Q: The target is a lipoprotein from Alphaproteobacteria: MADAASAAGAQMPEAGDEAPFDPKYQGIETRLLDGDLVSFNVRMRGARTGEDVSRYAECAAAQYTLIRGYGFARHVRTKVAETGGLWQADAVYTISESLPKGFKTIDAEVTTAACVESGIPTV

The starting antibody Fv, with heavy (HC) and light (LC) chains each numbered sequentially, is: VH: QVQLVQSGAEVKKPGASVKVSCKASGYNFLRYWIEWVRQAPRQGLEWMGEILPARGITRLNQKFKDRVTMTRDTSTSTVYMELSSLRSEDTAVYYCARDGVGIRGAYWGQGTLVTVSS VL: DIVMTQTPLSLSVTPGQPASISCRSSQSVVDEFGVTQLYWYLHKPGQPPQLLIYEMSNRFSGVPDRFSGSGSGTDFTLKISRVEAEDVGVYYCMQADELPATFGGGTKVEIK

A: All structures and outcomes here are computed predictions, and real binding may differ.

Q: What happens with LC V35→M, Q37→W and A96→W?

A: The original residues only graze target V76, K104 and F103, respectively. This design is predicted to bind far worse, with no reliable placement on the target. Two tryptophans may be more than the interface can accommodate, though no single mutation can be blamed.

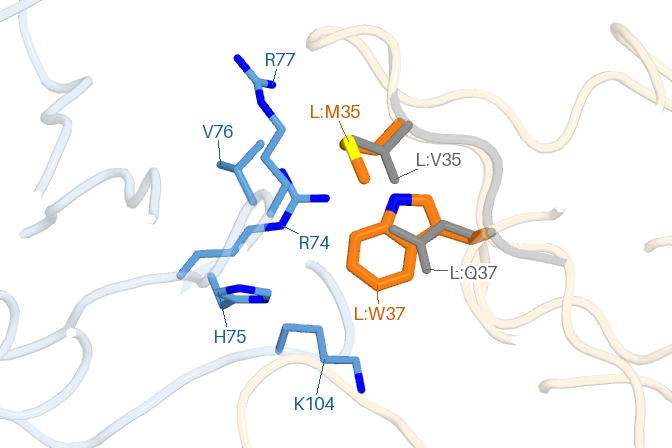
LC Q37→W and V35→M near target V76, R77 and K104, with old side chains gray, new ones orange and target residues blue. Dashes in these pictures mark polar contacts in a single prediction; the text follows the consensus of the predictions, so the two can differ.

Q: What about LC V35→M with HC N28→I and V101→Y?

A: LC V35 brushes target V76. HC N28 touches target A114 and hydrogen-bonds to E117, while HC V101 rests against target S54, R55 and E58. The result is expected to be a weaker binder.

HC I28 keeps the A114 contact but loses the hydrogen bond. HC Y101 meets target E51 and hydrogen-bonds to R55, and LC M35 reaches target R77. Those gains may not repay the lost bond and the valine's compact fit.

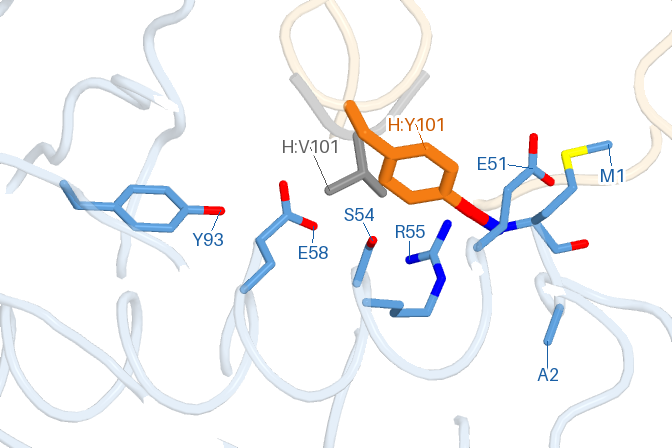
HC V101→Y beside target E51, S54, R55 and E58.

Q: How do HC R31→Y, L52→H and V101→K fare?

A: HC R31 forms a salt bridge with target E58 but presses against the like-charged R55. HC L52 skims target D107, and HC V101 sits on the helix carrying R55. Predicted binding is far worse, and no credible complex emerges. Lysine near R55 could add repulsion, but its effect is not isolated.

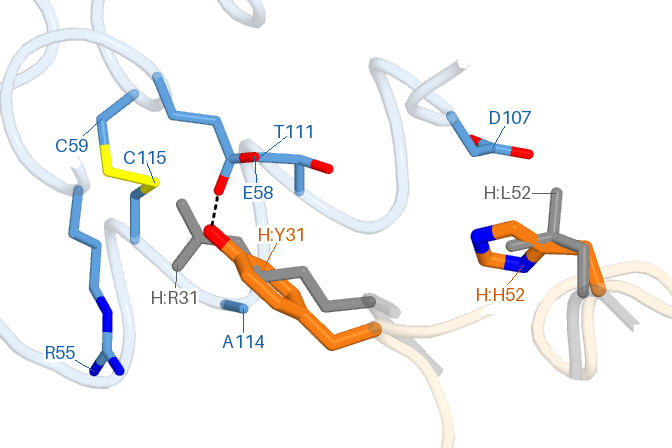
HC R31→Y and L52→H near target R55, E58 and D107.

Q: And HC R31→Y paired with HC A54→F?

A: The arginine lies by target R55 and E58, the alanine against target V110. This pair is predicted to bind worse. HC Y31 touches target A114 and HC F54 stays on V110, but the E58 salt bridge disappears. Although LC D31 gains a bridge to target R74, HC W33 and R59 lose contacts with target L99 and P100, suggesting that the added rings disturb the fit along that loop.

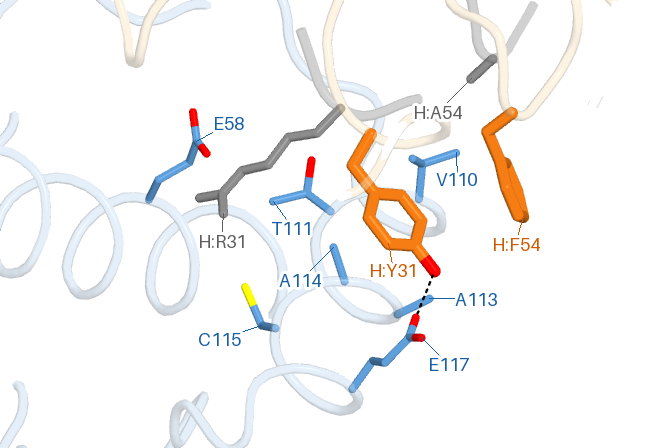
HC R31→Y and A54→F near target E58, V110 and A114.

Q: What does HC A54→S do alone?

A: It replaces the alanine on target V110, and predicted binding is about the same. The serine hydrogen-bonds to target D107, but the antibody shifts, costing HC N28 its bond to target E117 and HC V101 its contact with target S54. The gain and losses plausibly cancel, and alanine stays.

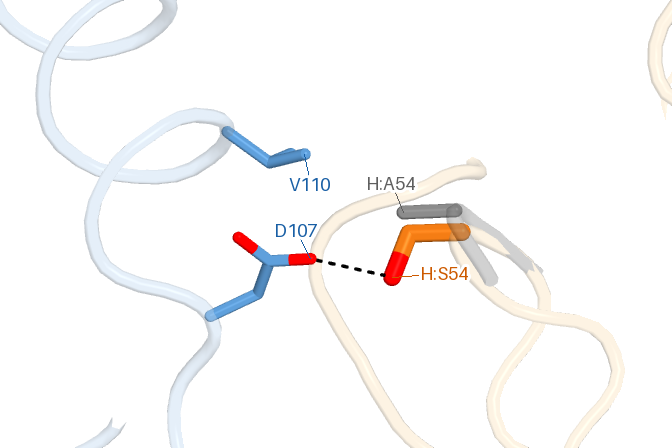
HC A54→S with target D107 and V110.

Q: And isoleucine there, HC A54→I?

A: With that same V110 contact at stake, the design is expected to be a much weaker binder and has no dependable bound arrangement. Branching close to the backbone may fit poorly here. Size alone seems insufficient as an explanation, since the design containing phenylalanine suffers less.

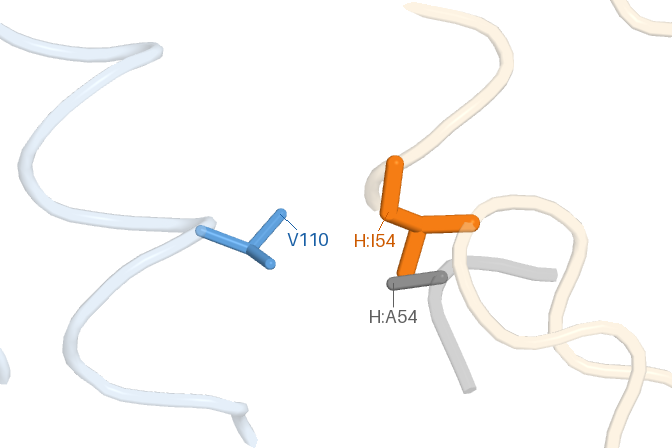
HC A54→I beside target V110.

Q: What follows from reversing a charge with LC E55→R?

A: The glutamate forms a salt bridge with target K104. The reversal is predicted to bind far worse, leaving the antibody's position uncertain. It probably turns attraction to the lysine into repulsion.

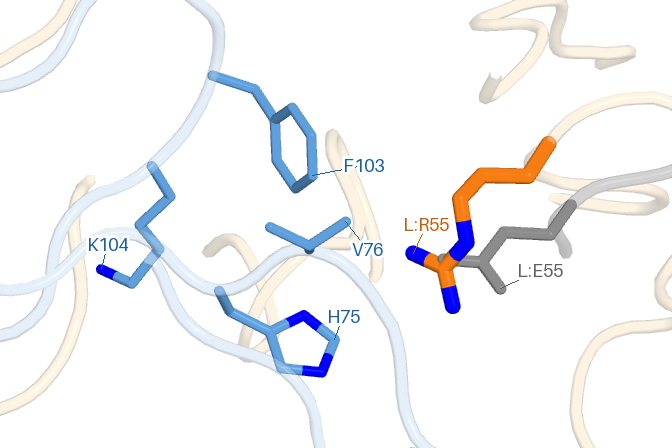
LC E55→R near target F103 and K104.

Q: Suppose two aromatics change, HC W33→T and LC F33→I?

A: HC W33 lies against target L99 and hydrogen-bonds to the T105 backbone, while LC F33 covers target L37, R74, V76 and T94. Much weaker binding is expected, with no convincing pose. The smaller side chains probably cannot cover these surfaces, though their separate costs are unknown.

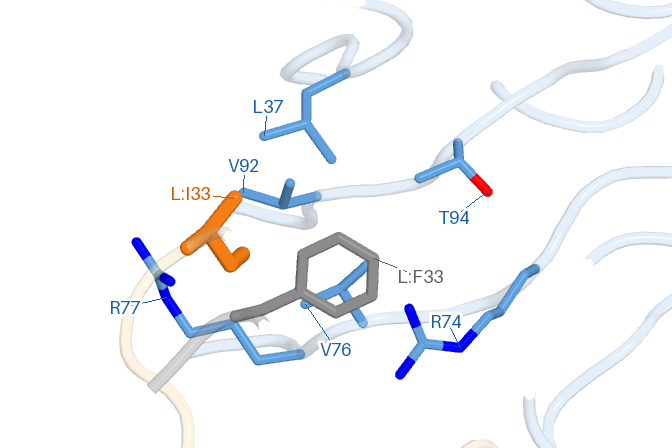
LC F33→I among target L37, R74, V76 and T94.

Q: What about HC W33→Q with HC V101→N?

A: The tryptophan engages target L99 and T105, and the valine target S54, R55 and E58. This design is predicted to bind far worse, and its contacts cannot be assigned reliably. Polar amides may be poor substitutes for nonpolar packing at one or both sites.

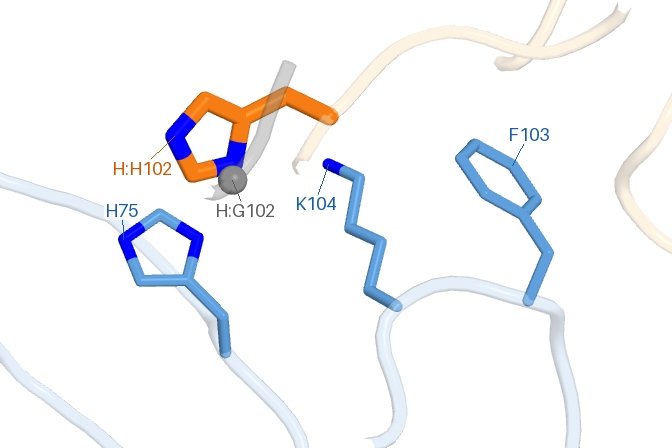
HC V101→N beside target S54, R55 and E58.

Q: How do HC G102→H and LC A101→V compare with the parent sequence?

A: The glycine makes only glancing contact with target H75 and K104, as does the alanine with target F103. The pair is expected to be a far weaker binder, without a well-defined complex. Light contact need not mean spare room, and either larger residue could crowd the interface.

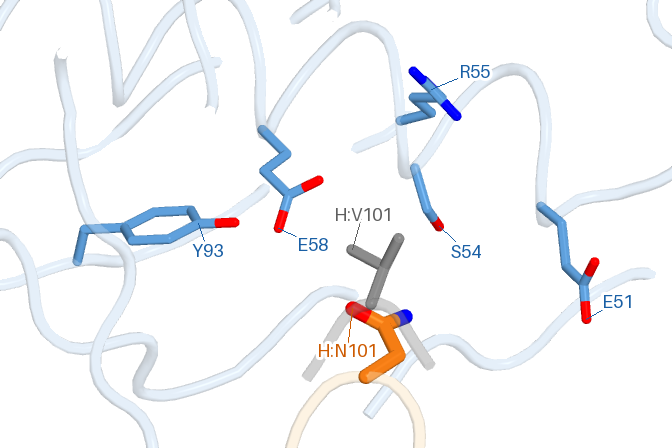
HC G102→H near target H75, F103 and K104.

Q: What comes of HC R31→E with LC V35→I and Q37→E?

A: HC R31 is attracted to target E58 but close to the positive R55, while LC V35 and Q37 hardly reach target V76 and K104. This design is predicted to bind better and becomes the parent sequence.

HC E31 bridges to target R55 and touches A114, though it now shares a charge with nearby E58. LC I35 packs against target V76 and R77, and LC E37 bridges to target K104. HC Y32 gains a hydrogen bond to target R55, while HC W33 loses its packing on target L99 and HC Y107 its bond to target E51. The new charge pairs or the fuller packing could explain the gain.

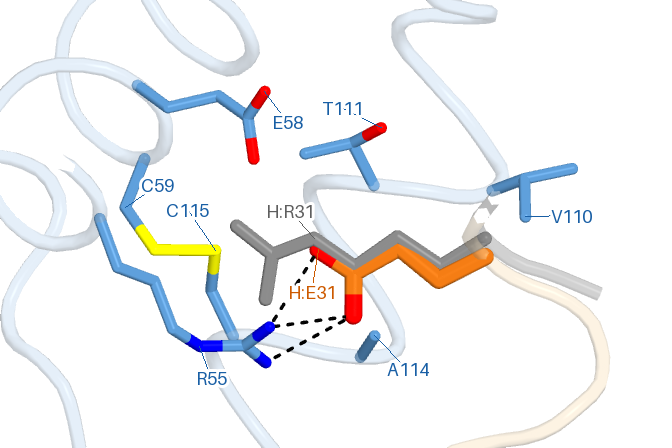
HC R31→E near target R55, E58 and A114.

Q: On that parent sequence, what does LC S61→K do?

A: The serine touches and hydrogen-bonds to target T49. Expected binding is essentially unchanged, so the mutation is not kept. Lysine bridges to target E51, which also regains its bond from HC Y107 but loses contact with LC F60. This looks like an even exchange.

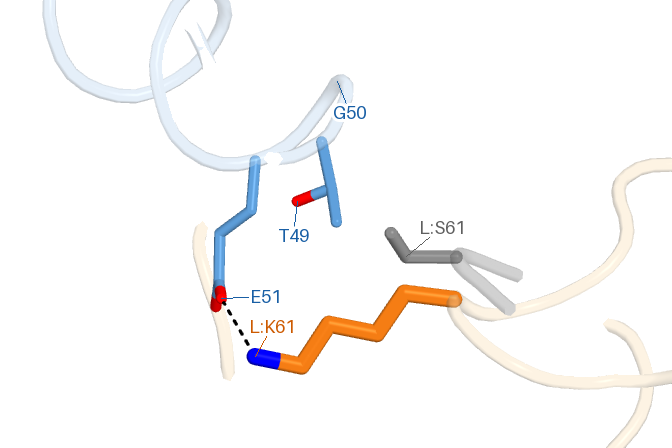
LC S61→K beside target T49, G50 and E51.

Q: And HC E31→V?

A: The glutamate pairs with target R55, touches A114 and sits near the negative E58. The valine design is expected to be a stronger binder and is carried forward.

HC V31 settles against target T111, HC L30 gains contact with target V110, and HC Y32 trades its bond to target R55 for packing on E58. With R55 and E58 side by side, either charge at HC position 31 meets a like charge. A small neutral residue plausibly avoids that conflict.

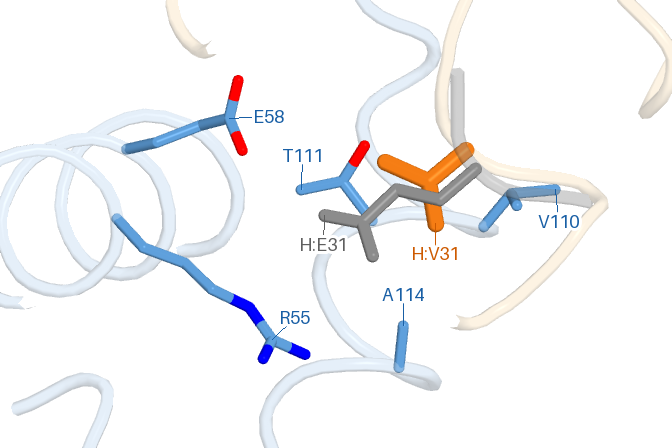
HC E31→V near target R55, E58 and T111.

Q: What if HC R104→V accompanies the reversion LC E37→Q?

A: The arginine leans on target F103, and the glutamate bridges to target K104. Together the mutations are predicted to improve binding, giving a new parent sequence.

HC V104 contacts both F103 and K104. The HC G102 backbone gains a hydrogen bond to K104, and LC A101 closes on F103, although LC Q37 gives up the salt bridge and LC F33 loses contact with target R74. Removing a long, positive side chain near K104 may let this target loop sit more snugly, but neither mutation is seen alone.

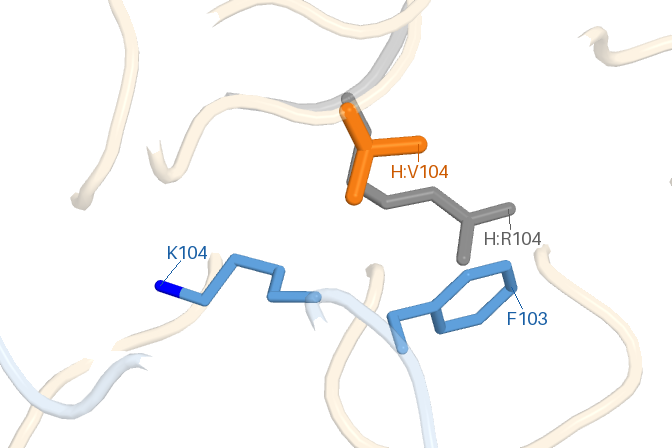
HC R104→V with target F103 and K104.

Q: How about HC V31→E and V104→R with LC A96→S?

A: HC V31 contacts target T111, HC V104 target F103 and K104, and LC A96 target F103. The combination is predicted to bind worse.

HC E31 regains its bridge to target R55 along with the conflict with E58. HC R104 and LC S96 keep their positions' partners, yet target E58, L99 and F103 lose packing from HC Y32, HC W33 and LC A101, respectively. This fits a preference for the neutral valines, though the serine may contribute.

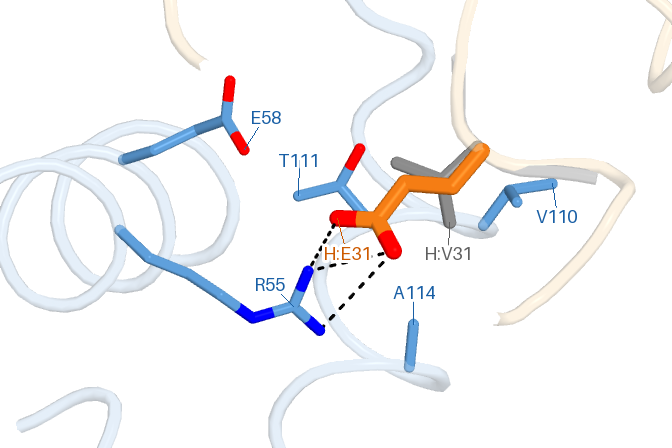
HC V31→E near target R55, E58, T111 and A114.

Q: What is expected of HC G102→L with LC S61→I and L99→H?

A: The glycine's backbone bonds to target K104, LC S61 touches target T49, and LC L99 lies against target G102 and F103. This is expected to be a much weaker binder.

HC L102 reaches target H75 and T78 but loses the backbone bond, while both LC replacements keep the same partners. HC V31 and Y32 come away from target T111 and E58, despite gains elsewhere such as a bridge from HC R55 to target E109. Leucine may displace neighboring loops, or histidine may suit F103 poorly.

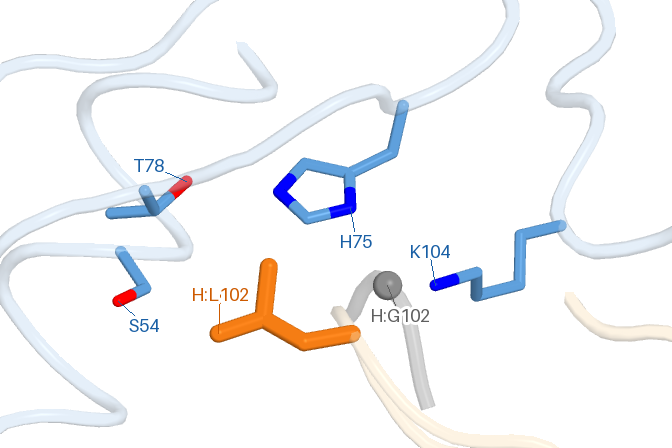
HC G102→L near target H75, T78 and K104.

Q: And HC G102→D with LC S61→Y?

A: Again the old residues contact target K104 and T49. Predicted binding stays about level, and the parent sequence is retained. HC D102 loses the backbone bond and approaches the like-charged target E58, but hydrogen-bonds to target H75, T78 and Y93. LC Y61 spreads over target T49, G50 and E51, bonding to the E51 backbone. The added contacts may merely offset the costs.

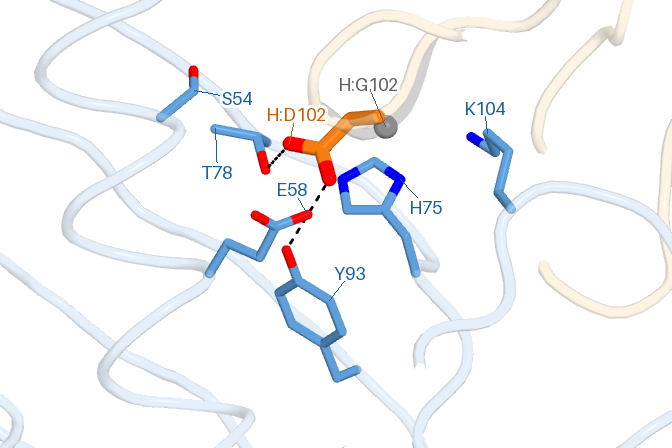
HC G102→D among target E58, H75, T78 and Y93.

Q: Which design comes out best overall?

A: The one carrying HC R31→V, HC R104→V and LC V35→I, which is predicted to bind far better than the start, with a confidently modelled interface: VH: QVQLVQSGAEVKKPGASVKVSCKASGYNFLVYWIEWVRQAPRQGLEWMGEILPARGITRLNQKFKDRVTMTRDTSTSTVYMELSSLRSEDTAVYYCARDGVGIVGAYWGQGTLVTVSS VL: DIVMTQTPLSLSVTPGQPASISCRSSQSVVDEFGITQLYWYLHKPGQPPQLLIYEMSNRFSGVPDRFSGSGSGTDFTLKISRVEAEDVGVYYCMQADELPATFGGGTKVEIK

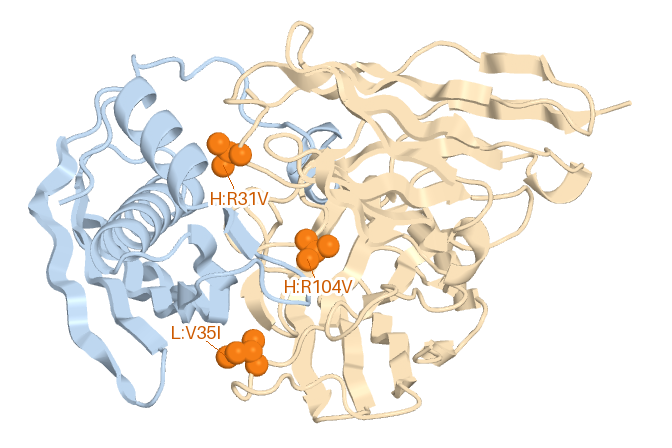
The whole complex, with the target pale blue, the binder pale orange and side chains that differ from the start as orange spheres.

Q: What does this target want from a binder?

A: The predictions favor nonpolar packing around target F103, supplied by HC W47 and V104 and LC A96, L99 and A101. They favor aromatics at HC W33 and LC F33, and complementary charges: LC E55 for target K104, LC E32 for target R74 and HC R55 for target D107. Along the target's helices they prefer compact, neutral residues such as HC V31, A54 and V101, with HC N28 bonding to target E117.

They argue against a positive charge at LC position 55, a charged residue at HC position 31 and isoleucine at HC position 54. Less certainly, because those mutations come in groups, they also disfavor shrinking the aromatics or adding bulk at HC positions 101 and 102 and around target F103.